Mutational analysis of a minibinder against a JAB domain-containing protein

A surface rich in charged and amide side chains is difficult to bind, because every polar group withdrawn from water needs a new partner. This site on a JAB domain-containing protein from Burkholderiaceae mixes such groups with a few nonpolar ones. All structures and outcomes here come from computational prediction, and no binding has been measured.

Target sequence: MSKCYLTAFGHVELTDDVLDTLYRYRQIKATSSEAGGQLFARFDADRMVILCATEPTTKSRRGRTFFWPSRRDEQQEIEALFADGLHYVGDWHSHPESFPEPSSADIDKIQGIYGNSKHDLNCMMMLIVGTSETAEGIWFGSVSEDGLHPAKLVE

Starting binder, 93 residues: MAEKLSKEALKAFKKARKEKEEKGLGPPSLSMLPDDVAEALRSGKMSIKELSEDNAEELLDALEASISHKQYLYDPEDFEVLEKLFEEVEKEQ

In silico complex, binder last:
Amino acid sequence: MSKCYLTAFGHVELTDDVLDTLYRYRQIKATSSEAGGQLFARFDADRMVILCATEPTTKSRRGRTFFWPSRRDEQQEIEALFADGLHYVGDWHSHPESFPEPSSADIDKIQGIYGNSKHDLNCMMMLIVGTSETAEGIWFGSVSEDGLHPAKLVE
Amino acid sequence: MAEKLSKEALKAFKKARKEKEEKGLGPPSLSMLPDDVAEALRSGKMSIKELSEDNAEELLDALEASISHKQYLYDPEDFEVLEKLFEEVEKEQ
Repeated sequence: MSKCYLTAFGHVELTDDVLDTLYRYRQIKATSSEAGGQLFARFDADRMVILCATEPTTKSRRGRTFFWPSRRDEQQEIEALFADGLHYVGDWHSHPESFPEPSSADIDKIQGIYGNSKHDLNCMMMLIVGTSETAEGIWFGSVSEDGLHPAKLVE
Repeated sequence: MAEKLSKEALKAFKKARKEKEEKGLGPPSLSMLPDDVAEALRSGKMSIKELSEDNAEELLDALEASISHKQYLYDPEDFEVLEKLFEEVEKEQ
């Protein structure tokens, strides 16, 4: 079942396919590596629909608490999916705890991408998937020049 | 010919630098190249003219994509490295 959030910048939907991908990368086992990827969306009227969450490539470097993607792979994904009408809108990654919250490093990273990258977005999305199967097992929010804005699940 | 590609890359870098100054957009990251090459460039162990033809074409393509594409990820930490590297290319002309 898809999830809909109210953000400071409007409604955002996460599709079933995105949720399935995120749930596959939960760090359930003590040996699970941190995973991450990019989020891609289409805009439908005044609503953002996140249709794709990309998966770690073999070139990424991963450990229990870090995920270092290949910048080359990230940019190639953006270009390829843009040709299919899908827009880069932010990043996702996993945390090993049940109820994740962003660290200052997480916030700094997405704020840096927002401020230093070419785009015409008013915000970028950050999603963190923890180990809990409940709604609180996903932290979702937006980042802009005004800072971090947690999103509210509305179903 | 790596020398010809180095001149083309210099032209593209100048366009990217101009776009950064006018719009606040940075040049592409050296991480667009293979990790060992990117580290050699960052550390000063390799110059632009020492790039293989394939790597020089990759750098040129990244520079041109950063100008033409609507969504492009930058690494501002590489700006000063790229500026130094391309100063050496310019001096040898």

In the starting model, binder loop residues H69 to Y74 lie against the target helix spanning R71 to F82 and the target segment N116 to K118. Each trial mutates the best design so far, the incumbent, and is compared with it.

1. H69K+K70V+P76A alters binder residues that rest against target E79, F82 and N116, respectively; the H69 backbone also hydrogen-bonds to target K118. Predicted affinity decreases sharply, and the starting design stays. The variant cannot be placed reliably. A β-branched valine or the missing proline may change the backbone's shape, but neither effect is isolated.

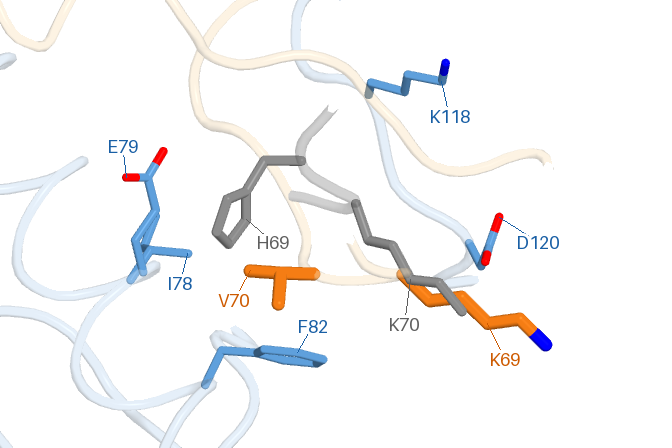
K70V and H69K with target E79, F82 and K118, showing old side chains in gray, new ones in orange and target residues in blue. Here and below, any dashes link polar atoms that lie close in one sampled model; only those that persist from model to model count as bonds in the text.

2. D75E lengthens an acidic binder loop residue that only grazes target R71. Computed binding is essentially unchanged, and the mutation is not kept. Glutamate now lies along R71 and forms a salt bridge, whose benefit may be offset by the cost of desolvating and ordering both side chains.

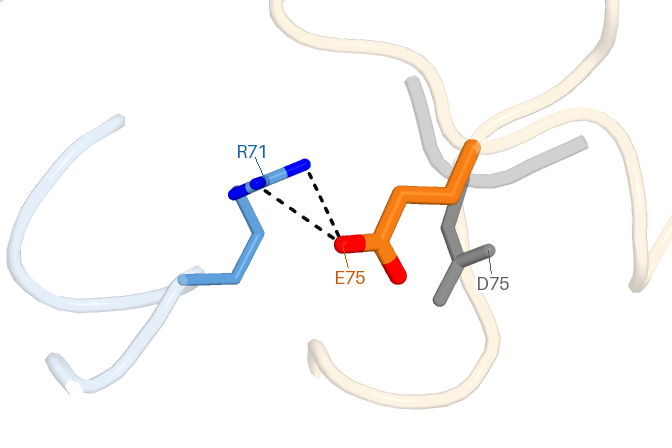
D75E with target R71.

3. S66Y+Q71L+P76L replaces binder S66, whose backbone hydrogen-bonds to target K118; Q71, which hydrogen-bonds to target Q75 and Y88; and P76, which touches target N116. The variant is far inferior by the score and is dropped. Its placement is uncertain. One possible cause is that leucine cannot reproduce glutamine's hydrogen bond to the Y88 backbone.

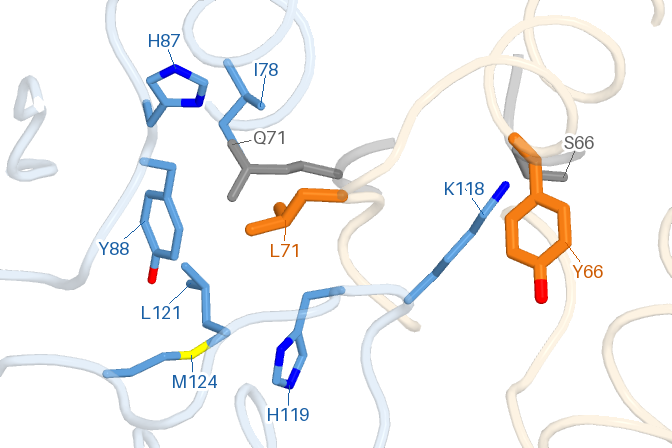
Q71L and S66Y with target I78, Y88 and K118.

4. K70F puts an aromatic ring in the binder loop where lysine leans on target F82. The result is a large predicted loss, leaving the incumbent in place. No dependable complex emerges. Although pairing two phenylalanines is chemically plausible, this position may need a flexible side chain with a water-compatible tip.

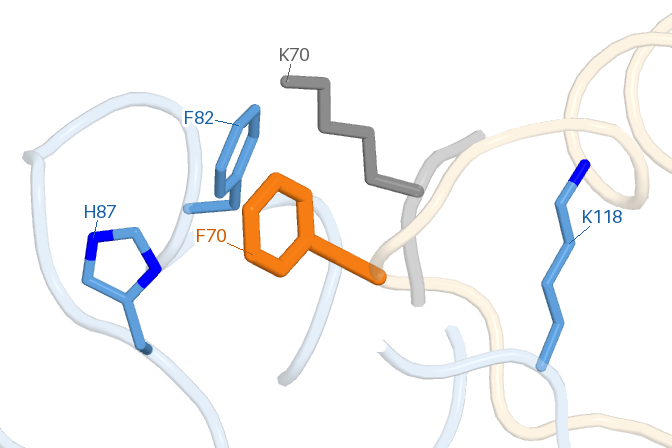
K70F with target F82, H87 and K118.

5. L73I substitutes an isomer for the binder loop leucine that nestles against target R71, E74 and I78 and hydrogen-bonds through its backbone to Q75. Computed binding goes down steeply, and leucine stays. The new contacts are unresolved. Since size and hydrophobicity hardly change, shape probably matters: branching nearer the backbone could disturb the fit.

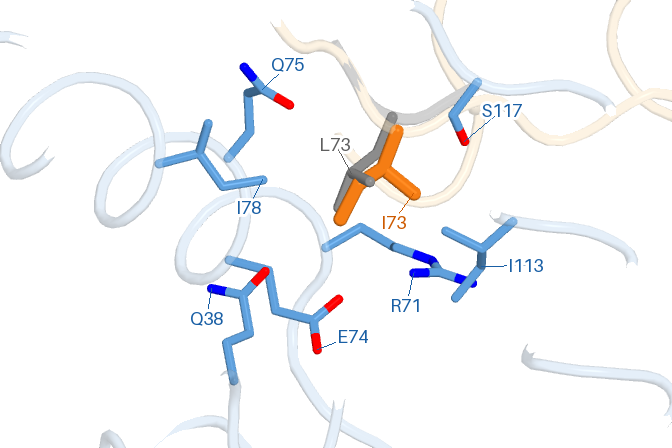
L73I with target R71, E74, Q75 and I78.

6. Y74F removes the hydroxyl from a binder loop residue that contacts target N116 and S117 and makes a backbone hydrogen bond to target R71. Predicted affinity increases, and the variant becomes the incumbent. The ring keeps both packing partners and adds target K118, while the R71 bond disappears; binder L25 also gains contact with N116. Without a hydroxyl to solvate, the ring may settle more closely against this segment.

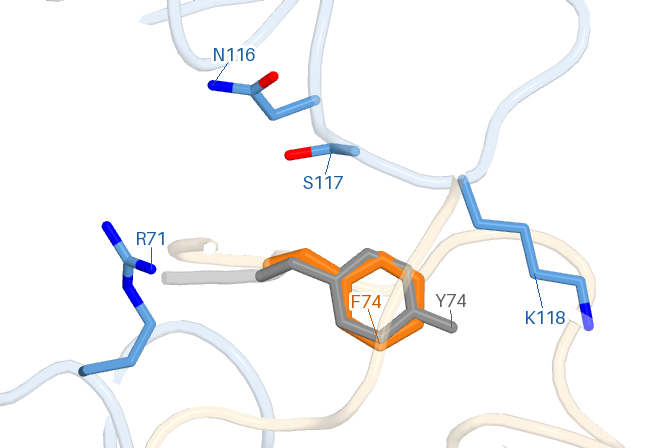
Y74F with target R71, N116, S117 and K118.

7. S31D+D35R+K70E changes a binder loop serine that brushes target R71 and R72, a second-helix aspartate salt-bridged to target R61, and the lysine on target F82. The combination is computed to be favorable and is carried forward. D31 remains peripheral, E70 still touches F82, and R35 puts a like charge near R61. These contacts do not explain the gain, although acids at 31 and 70 may suit the site's basic residues at longer range.

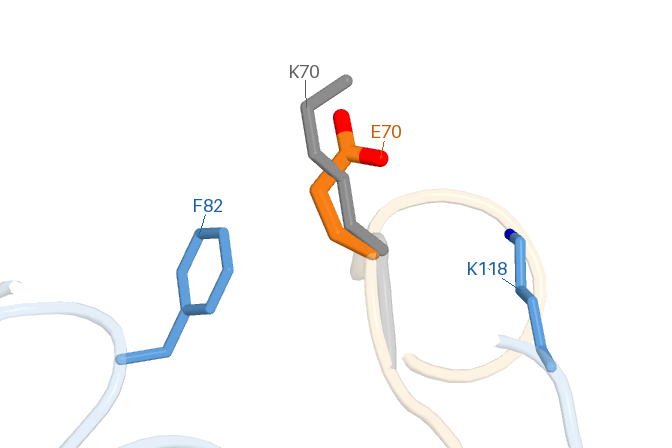
K70E with target F82 and K118.

8. R35K+Q71Y+L73W exchanges the binder's cation near target R61 and enlarges the loop residues contacting target Y88 and I78, both backbone-bonded to Q75. A large predicted loss follows, and the incumbent stands. No clear binding mode is found. The two rings may overcrowd space fitted to glutamine and leucine.

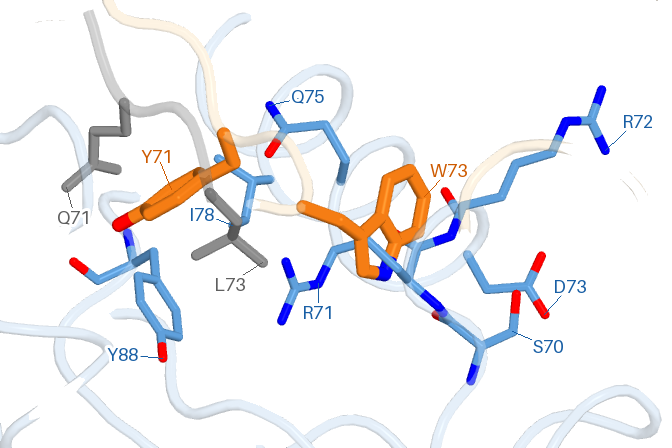
L73W and Q71Y, overlaid on the earlier design's pose, with target R71, Q75, I78 and Y88.

9. R35D+E70V+F74D restores the binder's acid near target R61, places valine at the F82 contact, and replaces the ring lying on target N116 to K118. The set is computed to be strongly unfavorable and is discarded. Without a trustworthy structure, recovery of the R61 salt bridge cannot be judged. Losing the aromatic surface at 74 plausibly contributes.

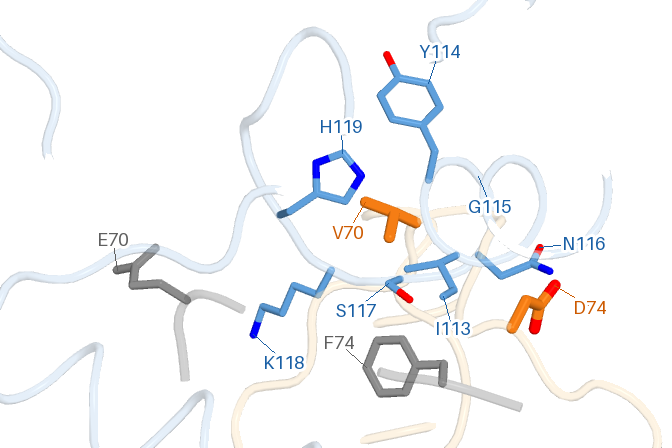
E70V and F74D, overlaid on the earlier design's pose, with target N116, S117 and K118.

10. E19R+A65Y+E70R alters the binder's first-helix salt-bridge partner for target K118, a third-helix alanine just reaching target E79, and the glutamate on F82. Predicted affinity decreases greatly, so none is kept. The binder's position becomes ill-defined. Turning two acids into arginines may repel K118, though the added tyrosine bulk could also matter.

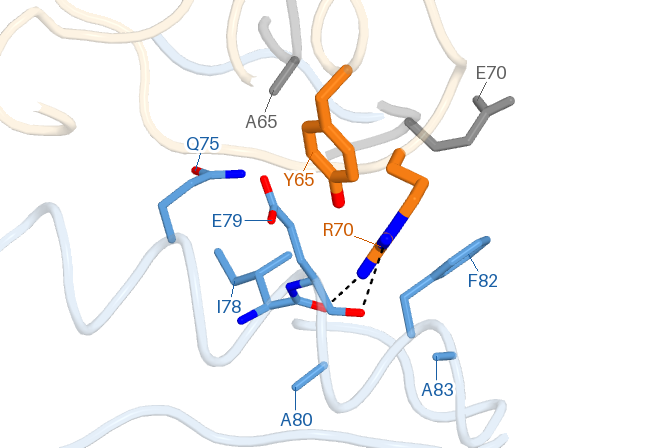
E70R and A65Y with target Q75, E79 and F82.

11. E70S+Q71A+F74K shortens the binder side chains on target F82 and Y88 and substitutes lysine for the ring beside target K118. By the score, this variant is far inferior, and the incumbent remains. The model offers no firm contacts. Alanine cannot supply the amide's hydrogen bond, and K74 may repel K118; either could contribute.

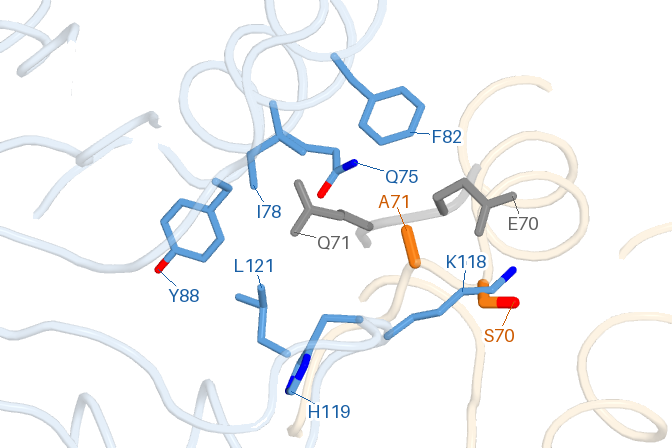
Q71A and E70S, overlaid on the earlier design's pose, with target Q75, F82 and Y88.

12. S29T+E58H+E70R changes a binder loop serine at the fringe of target R71, the third-helix glutamate salt-bridged to target R72, and the F82 contact. Computed binding goes down markedly, and the variant is set aside. Its orientation is unsettled. Removing two acids while adding arginine probably makes a poorer match to the target's cations.

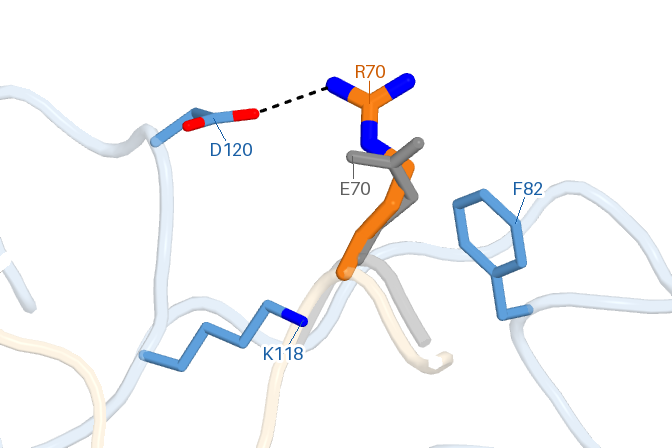
E70R with target F82, K118 and D120.

13. R35E+E58Q+Y72R reverses the binder charge near target R61, neutralizes the partner of target R72, and replaces a loop tyrosine that spans target Q75 and K118, bonding backbone to backbone with the latter. The predicted loss is large, and nothing is retained. No convincing interface forms. Any attraction to R61 may be outweighed by losing the R72 salt bridge and the tyrosine ring.

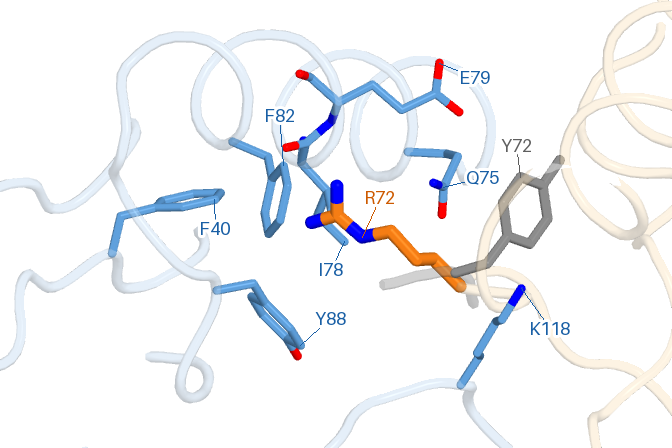
Y72R, overlaid on the earlier design's pose, with target Q75, I78 and K118.

14. I67D+Y72R+L73Q makes three binder residues more polar: I67 and Y72, whose backbones hydrogen-bond to target K118, and L73, which sits against target R71, E74 and I78. The change is computed to be highly unfavorable and is not adopted. The resulting geometry is unreliable, possibly because the loop gives up much of its nonpolar packing surface.

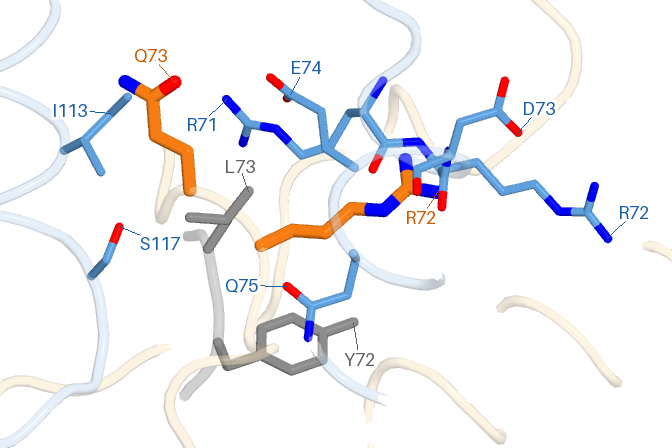
L73Q and Y72R, overlaid on the earlier design's pose, with target R71, E74 and Q75.

15. S6R+A56L+H69S changes two binder helix residues with no persistent target contact, along with the loop histidine that touches target E79 and is backbone-bonded to K118. The outcome is a predicted gain, making this the incumbent. S69 keeps the K118 bond but leaves E79, while R6 and L56 make no lasting target contact. The histidine ring therefore seems dispensable, but the contacts do not account for the improvement, and no single mutation can be credited.

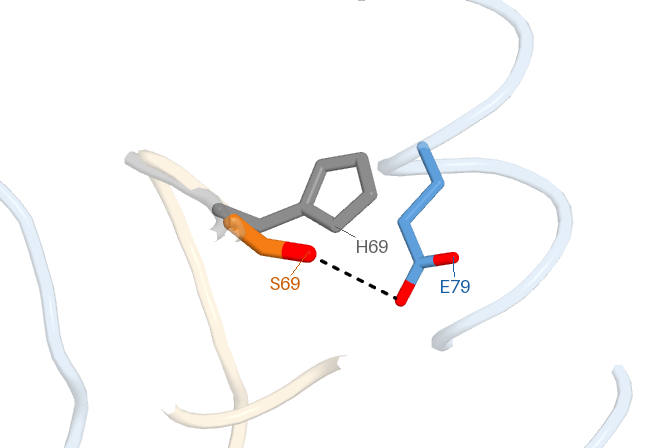
H69S with target E79.

The best design overall carries S6R+S31D+D35R+A56L+H69S+K70E+Y74F. It is far superior to the start by the score, and its interface is predicted with confidence.

Final binder sequence: MAEKLRKEALKAFKKARKEKEEKGLGPPSLDMLPRDVAEALRSGKMSIKELSEDNLEELLDALEASISSEQYLFDPEDFEVLEKLFEEVEKEQ

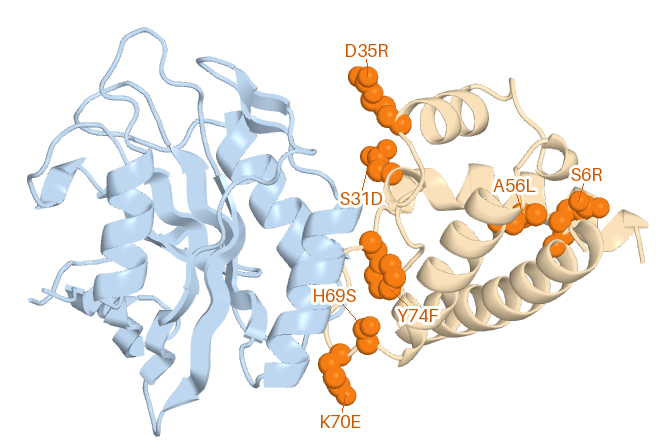
The final complex, with the target in pale blue, the binder in pale orange and side chains that differ from the start as orange spheres.

The predictions favor a closely fitted binder loop at positions 71 to 74: an amide at 71 for the target Y88 backbone, tyrosine at 72 against target Q75 and K118, leucine at 73 beside target I78 and Y88, and phenylalanine at 74 along target N116 to K118. Single mutations support leucine over isoleucine at 73 and phenylalanine over tyrosine at 74; the preferences at 71 and 72 are inferred from contacts and combined mutations. Position 70 accepts lysine or glutamate against target F82.

Around this loop, the favored designs hold target K118 with binder E19, L25 and the backbones of 66, 67, 69 and 72. They also pair binder E58 with target R72, rest M32 on the target helix, and keep P76 against target N116. The predictions argue against phenylalanine at 70 and β-branching at 73 and, less directly, against resizing residue 71, placing charges at 72 or 74, or removing the acids at 19 and 58.